The target was excisionase from Pseudoalteromonas ulvae.

Target sequence: MKMDALNISTPLLNEILDNLVRTRVESLPKSETLPKRVYCEHYQTTAEAIRKRLSTGVWQMGVHVLKVDGAGEFIDLRAVDAWVRKQGKSCHAA

Starting antibody Fv, numbered sequentially along each chain: VH: QVQLQQSDAELVKPGASVKISCKASGYDYDVDATHWAKQKPEQGLEWIGYIFPDDGTTKYNEKFKGKATLTADKSSSTAYMQLNSLTSEDSAVYFCKRDWKSHWGQGTTLTVSS VL: DIQMTQSPASLSVSVGETVTITCRASENIERYLAWYQQKQGKSPQLLVYAASNLADGVPSRFSGSGSGTQYSLKINSLQSEDFGSYYCQHADNNHTTFGGGTRLEIK

Predicted structure:
Amino acid sequence: MKMDALNISTPLLNEILDNLVRTRVESLPKSETLPKRVYCEHYQTTAEAIRKRLSTGVWQMGVHVLKVDGAGEFIDLRAVDAWVRKQGKSCHAA
Amino acid sequence: QVQLQQSDAELVKPGASVKISCKASGYDYDVDATHWAKQKPEQGLEWIGYIFPDDGTTKYNEKFKGKATLTADKSSSTAYMQLNSLTSEDSAVYFCKRDWKSHWGQGTTLTVSS
Amino acid sequence: DIQMTQSPASLSVSVGETVTITCRASENIERYLAWYQQKQGKSPQLLVYAASNLADGVPSRFSGSGSGTQYSLKINSLQSEDFGSYYCQHADNNHTTFGGGTRLEIK
């Protein structure tokens, strides 16, 4: 049987597409960490800037940056997001 | 392989100034902040401040503003801490450190005695 | 400023015992805490960072834990080389503060 693609209304087609997109997105793995190199490329920063944050305690090894034996360093995106939100609150919403 | 070699112990009189050195090797000196701490036997450890050697940016514990001055020389990988207007309360062991928690120098004993 | 209260100030124990040292912060420090061991006449050595991560080369008999305002260092099955002083340290963008220290002595 060939479905004549011609009986589907525009609202129904949009609903099907929305459901397909939502299902596809929900099936993708979520990542809350990035390799440090990938983080730097995506957020337009440098390994040097991250080292400076770590050396003063602005960021913490084991919190914002995770060292994984044999795999290198990763950025914990949830920890970074919390840090960003905390800085915004310190400014008292100008 | 990371090493922080501090200058020798100092014996000085009240009112004098002293400059303690900290020579670093085995890491990228310019990028990491060099921290300083004070240790008295009966009072434990206190953080003094840090310096970034690349641009000279400093931050001080308020207790040590005016007492301590931090400088760095990139070309020799050496940080300096000058202590002014010395009193017996300044008698302590002083440490330099790579970043806030990592490697420590061997310490420099300062004795302020009349 | 954040105050760090470390307890006990001193402790006399035997080899093989289990020891717990605590640090209490005056406000939530979000696990931004390190532990150090200092043997007499030596500089401090890092044991634990981010409250619970062992530094490289630290024996597994050491462990850190805690969150919020309360943190602990535990030493299982104490060895003779574990005697000395222990310090906690908090650091963030604003300040760094040490605990008052704990002297661990052989009984």

Every structure and outcome below came from comparing computed predictions, and none was measured.

The first mutant changed heavy lysine 101 to glutamate and light asparagine 93 to glycine, and was predicted to be a stronger binder than the starting design. Light Asn93 had rested against target Val58, whereas glycine made a backbone-to-backbone hydrogen bond with target Thr56, perhaps helped by its flexibility. Heavy position 101 only grazed target Met61 with either charge. Neither mutation could be credited alone, and both entered the parent sequence, the best design so far.

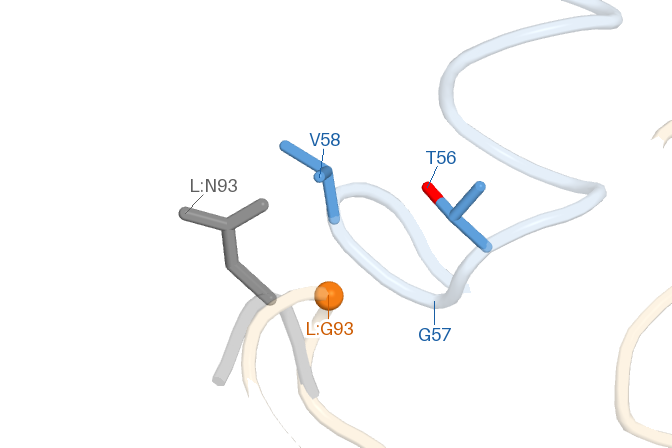
Light asparagine 93 (gray) to glycine (orange), with target Thr56, Gly57 and Val58 in blue. The close-ups each come from a single predicted structure, whose polar contacts are dashed; the discussion ignores those that don't recur across predictions.

Changing light alanine 91 to threonine left a stronger predicted binder, and the mutation was kept. Both residues hydrogen-bonded to target Gln60 through their backbone, so that contact did not explain the gain. The interface may have resettled: heavy Tyr29, Val31 and Trp100 gained packing against target Arg51, Lys52 and Met61, respectively, while heavy CDR3 gave up contacts with target Ser55 and Thr56.

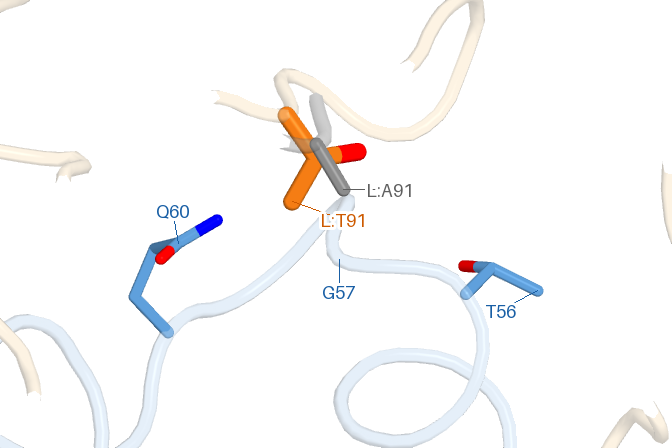
Light alanine 91 to threonine, with target Thr56, Gly57 and Gln60.

With heavy tyrosine 29 mutated to aspartate, the antibody was expected to bind more strongly. Tyrosine had lain against target Arg51, and aspartate formed a salt bridge with it instead. A negative charge apparently suited this arginine better than an aromatic ring did. The mutation joined the parent sequence.

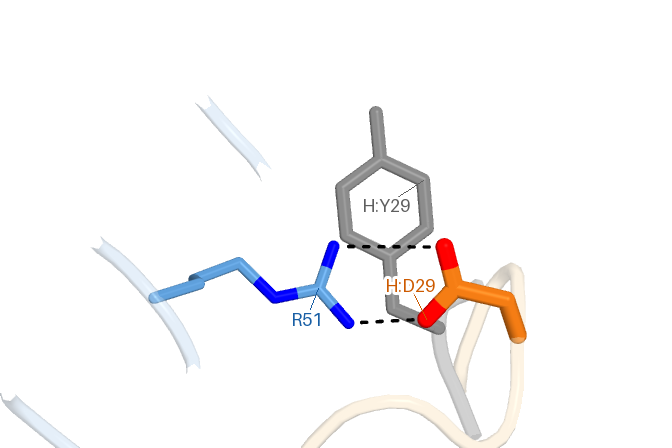
Heavy tyrosine 29 to aspartate, beside target Arg51.

Light tyrosine 49 to asparagine underperformed the parent sequence in the prediction and was dropped. This framework tyrosine had packed against target Met61, while asparagine hydrogen-bonded to that residue's backbone. The salt bridge from light Asp56 to target Lys67 also disappeared. The new polar bond seemed a poor exchange for a ring covering a hydrophobic side chain.

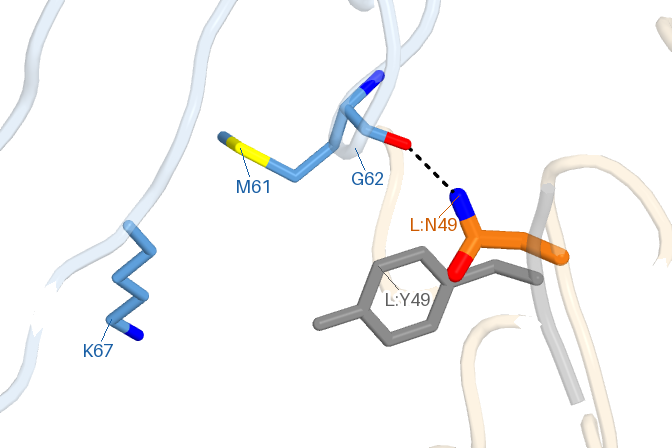
Light tyrosine 49 to asparagine, with target Met61, Gly62 and Lys67.

Heavy tyrosine 50 to glutamine was computed to reduce affinity sharply and was discarded. The tyrosine, in CDR2, had pressed against target Thr56, a role that flexible, polar glutamine may fill poorly. The mutant could not be placed reliably on the target, so its contacts were unknown.

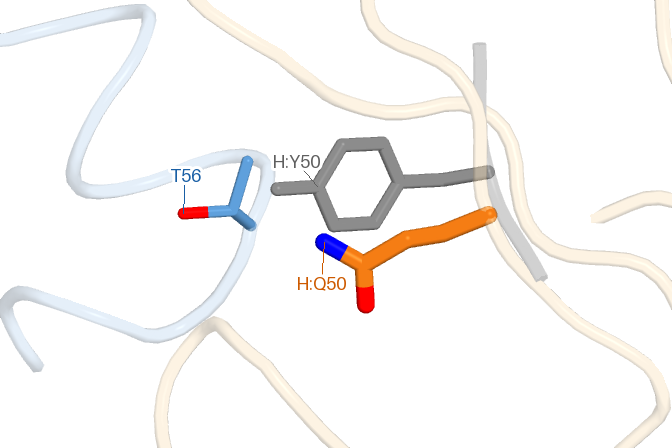
Heavy tyrosine 50 to glutamine, overlaid on the earlier design's pose, with target Thr56.

The heavy aspartate 54 to asparagine mutant was modelled as roughly equivalent to the parent sequence, which stayed unchanged. Aspartate had formed a salt bridge with target Lys52 but also sat near the negative target Glu48. Neutral asparagine made no lasting contact, so losing an attraction and a repulsion together may have cancelled out.

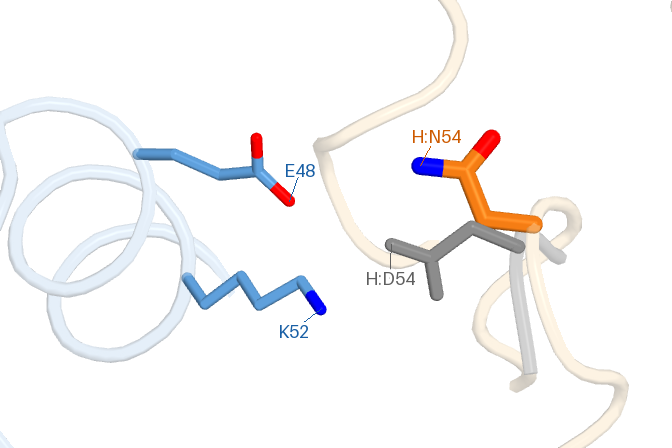
Heavy aspartate 54 to asparagine, with target Glu48 and Lys52.

Changing heavy aspartate 29 to leucine left a weaker predicted binder, so aspartate stayed. The salt bridge to target Arg51 vanished, and leucine found no stable partner. With both tyrosine and leucine inferior to aspartate, charge looked like the useful property here.

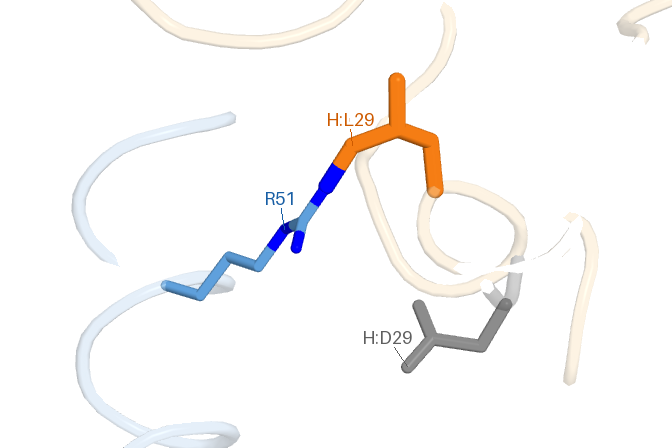
Heavy aspartate 29 to leucine, with target Arg51 and the earlier binder overlaid on the new pose.

With heavy aspartate 32 mutated to asparagine and light tyrosine 32 to serine, the antibody was expected to bind less strongly. Heavy Asn32 still touched target Ser55 but lacked the salt bridge to target Arg51. Light Tyr32 had spanned target Gln60, Val63 and His64, hydrogen-bonding to the histidine, whereas the small serine reached only Gln60. Either loss could have mattered, and neither mutation was kept.

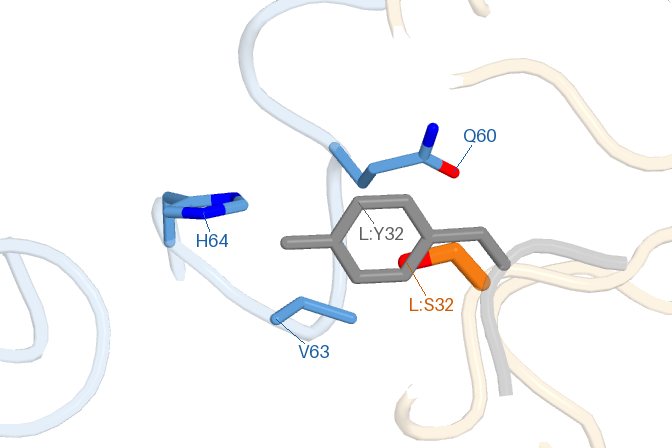
Light tyrosine 32 to serine, with target Gln60, Val63 and His64.

Light glycine 93 to tyrosine fell short of the parent sequence in predicted binding and was set aside. By this stage, glycine only brushed target Thr56, Gly57 and Val58. Tyrosine gained packing and a backbone hydrogen bond with target Thr56, but heavy Ala33 and light Tyr32 lost packing against target Ser55 and Val63, respectively. Accommodating the ring may have disturbed more useful contacts.

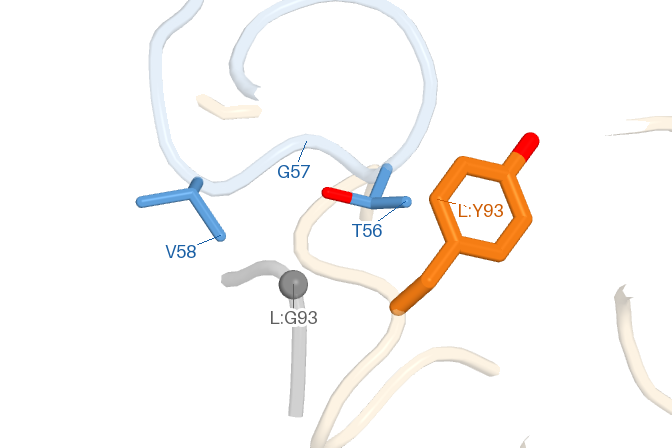
Light glycine 93 to tyrosine, with target Thr56, Gly57 and Val58.

Heavy aspartate 99 to glutamate, together with light threonine 91 to lysine, was computed to reduce affinity greatly. Glutamate leaned on target Ser55, which aspartate had hardly reached, and lysine kept the backbone bond to target Gln60 while adding contact with target Gly57. However, heavy Asp32 lost its salt bridge to target Arg51. The longer side chains may have shifted the fit, though their effects could not be separated. Both were dropped.

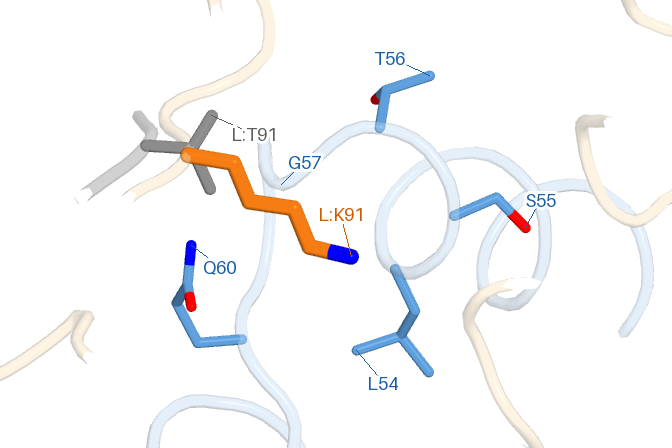
Light threonine 91 to lysine, with target Leu54, Ser55, Thr56, Gly57 and Gln60.

The heavy tryptophan 100 to phenylalanine mutant was a weaker predicted binder than the parent sequence and was not retained. This CDR3 tryptophan had covered target Leu54, Met61 and Lys67, while phenylalanine touched only Met61. The patch apparently called for the breadth of the double ring.

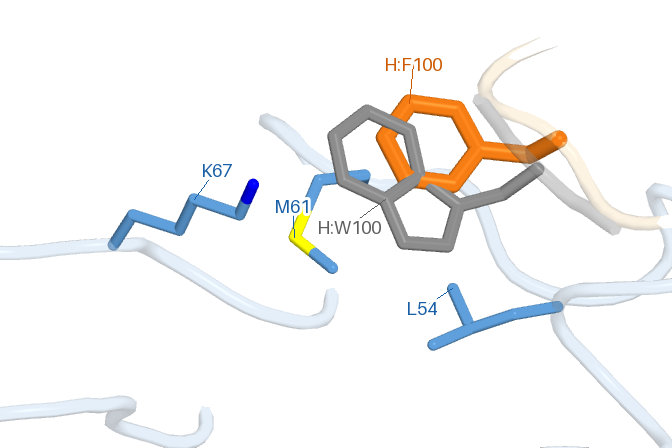
Heavy tryptophan 100 to phenylalanine, with target Leu54, Met61 and Lys67.

Changing light alanine 50 to glutamine left a weaker binder in the model, so alanine remained. It had fitted against target Gly62, where the absence of a side chain allows a close approach. Glutamine met target Val63 instead, and light Tyr32 lost its packing against target Val63 and His64, suggesting that the larger residue crowded its neighbour.

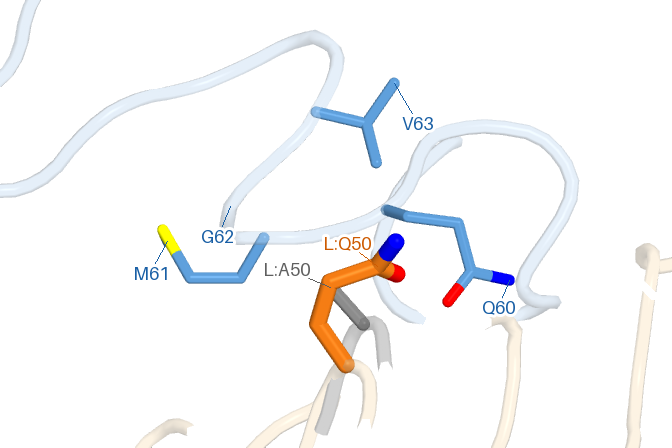
Light alanine 50 to glutamine, with target Gln60, Met61, Gly62 and Val63.

With heavy tyrosine 50 mutated to glycine, the antibody was expected to bind far less strongly, and the mutation was rejected. The ring that had met target Thr56 was gone, and no dependable binding arrangement emerged. Since glutamine had fared similarly, the tyrosine probably helped seat the antibody.

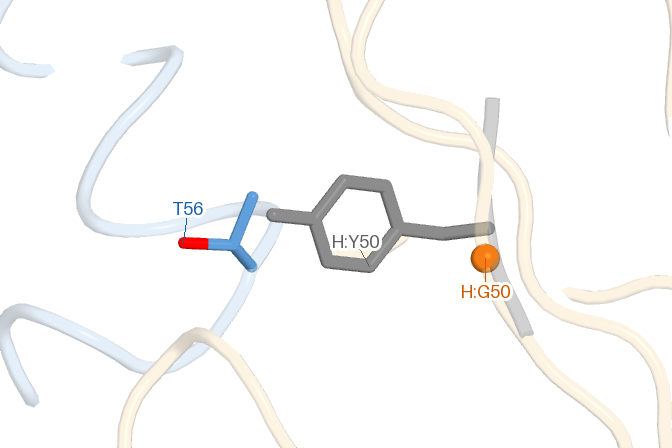
Heavy tyrosine 50 to glycine, overlaid on the earlier design's pose, with target Thr56.

The mutant combining heavy valine 31 to aspartate and light tyrosine 49 to threonine was predicted to be a much weaker binder than the parent sequence. Valine had nestled among target Glu48, Arg51 and Lys52. Aspartate formed a salt bridge with the arginine but brought its negative charge close to the glutamate. Threonine, meanwhile, scarcely reached target Met61, which tyrosine had covered. Repulsion and lost packing were both plausible causes, and neither mutation was carried forward.

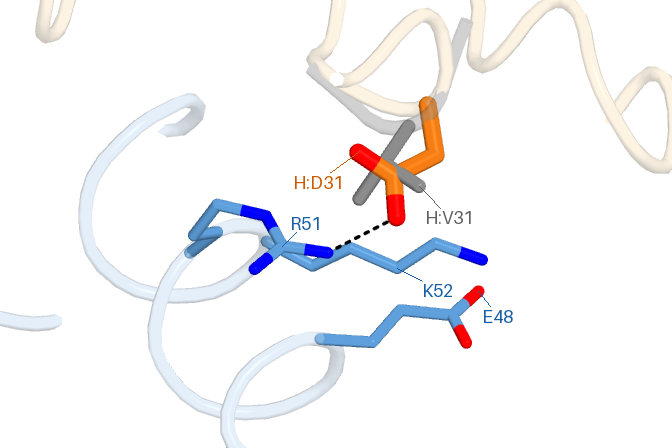
Heavy valine 31 to aspartate, with target Glu48, Arg51 and Lys52.

Heavy aspartate 32 to threonine, paired with light glutamate 30 to valine, was computed to lower affinity and was discarded. Threonine touched target Arg51 and Ser55 but could not replace the salt bridge to the arginine. Valine lost glutamate's salt bridge to target Lys86 and made no consistent contact. Removing these charge pairs was the likely cost, although the share of each was unknown.

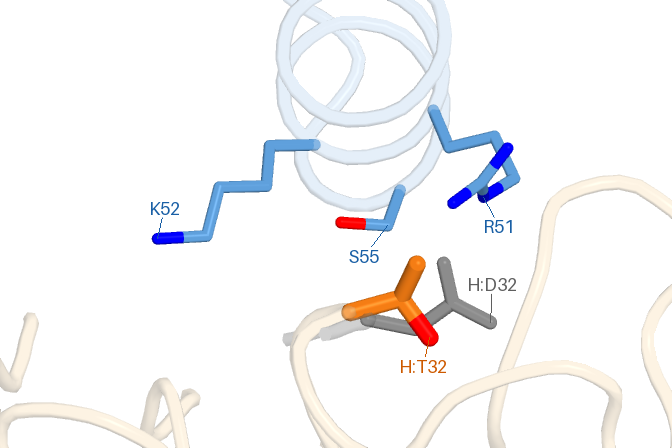
Heavy aspartate 32 to threonine, with target Arg51, Lys52 and Ser55.

The light threonine 91 to tyrosine mutant, set against the parent sequence, was a weaker predicted binder and was not kept. Tyrosine preserved the backbone bond to target Gln60, lay against target Thr56 and Gly57, and hydrogen-bonded to the Thr56 backbone. These added contacts did not explain the decline, though the ring's bulk may have carried a cost.

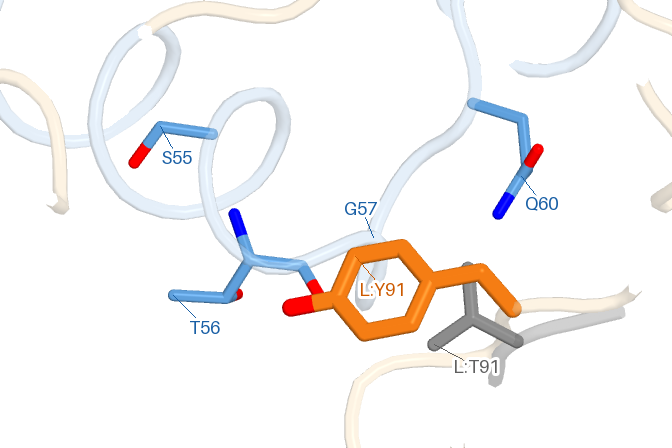
Light threonine 91 to tyrosine, with target Ser55, Thr56, Gly57 and Gln60.

The best design overall carried heavy tyrosine 29 to aspartate, heavy lysine 101 to glutamate, light alanine 91 to threonine and light asparagine 93 to glycine. It was predicted to bind far better than the start, with moderate confidence in its modelled interface.

Final sequence: VH: QVQLQQSDAELVKPGASVKISCKASGYDDDVDATHWAKQKPEQGLEWIGYIFPDDGTTKYNEKFKGKATLTADKSSSTAYMQLNSLTSEDSAVYFCKRDWESHWGQGTTLTVSS VL: DIQMTQSPASLSVSVGETVTITCRASENIERYLAWYQQKQGKSPQLLVYAASNLADGVPSRFSGSGSGTQYSLKINSLQSEDFGSYYCQHTDGNHTTFGGGTRLEIK

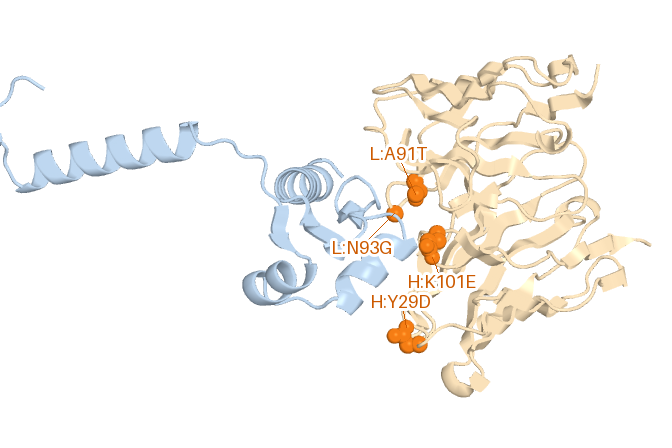
The final complex, with the target in pale blue, the binder in pale orange and side chains that differ from the start as orange spheres.

Taken together, the predictions favored acidic side chains facing the target's basic ones. The clearest case was heavy Asp29 opposite target Arg51, with support from paired mutations for heavy Asp32 at the same arginine and light Glu30 at target Lys86. They also favored large aromatic residues: heavy Tyr50 on target Thr56 above all, heavy Trp100 and light Tyr49 around target Met61, and probably light Tyr32 across target Gln60, Val63 and His64. Compact residues did best along the target's loop from Gly57 to Val63, namely light Ala50, Thr91 and Gly93, while heavy position 54 tolerated losing its charge.

The predictions argued against shrinking the aromatics, neutralizing the partners of target Arg51 and, less certainly, placing an acid at heavy position 31 beside target Glu48. They also disfavored bulky residues at light positions 50, 91 and 93, even when those residues made new contacts.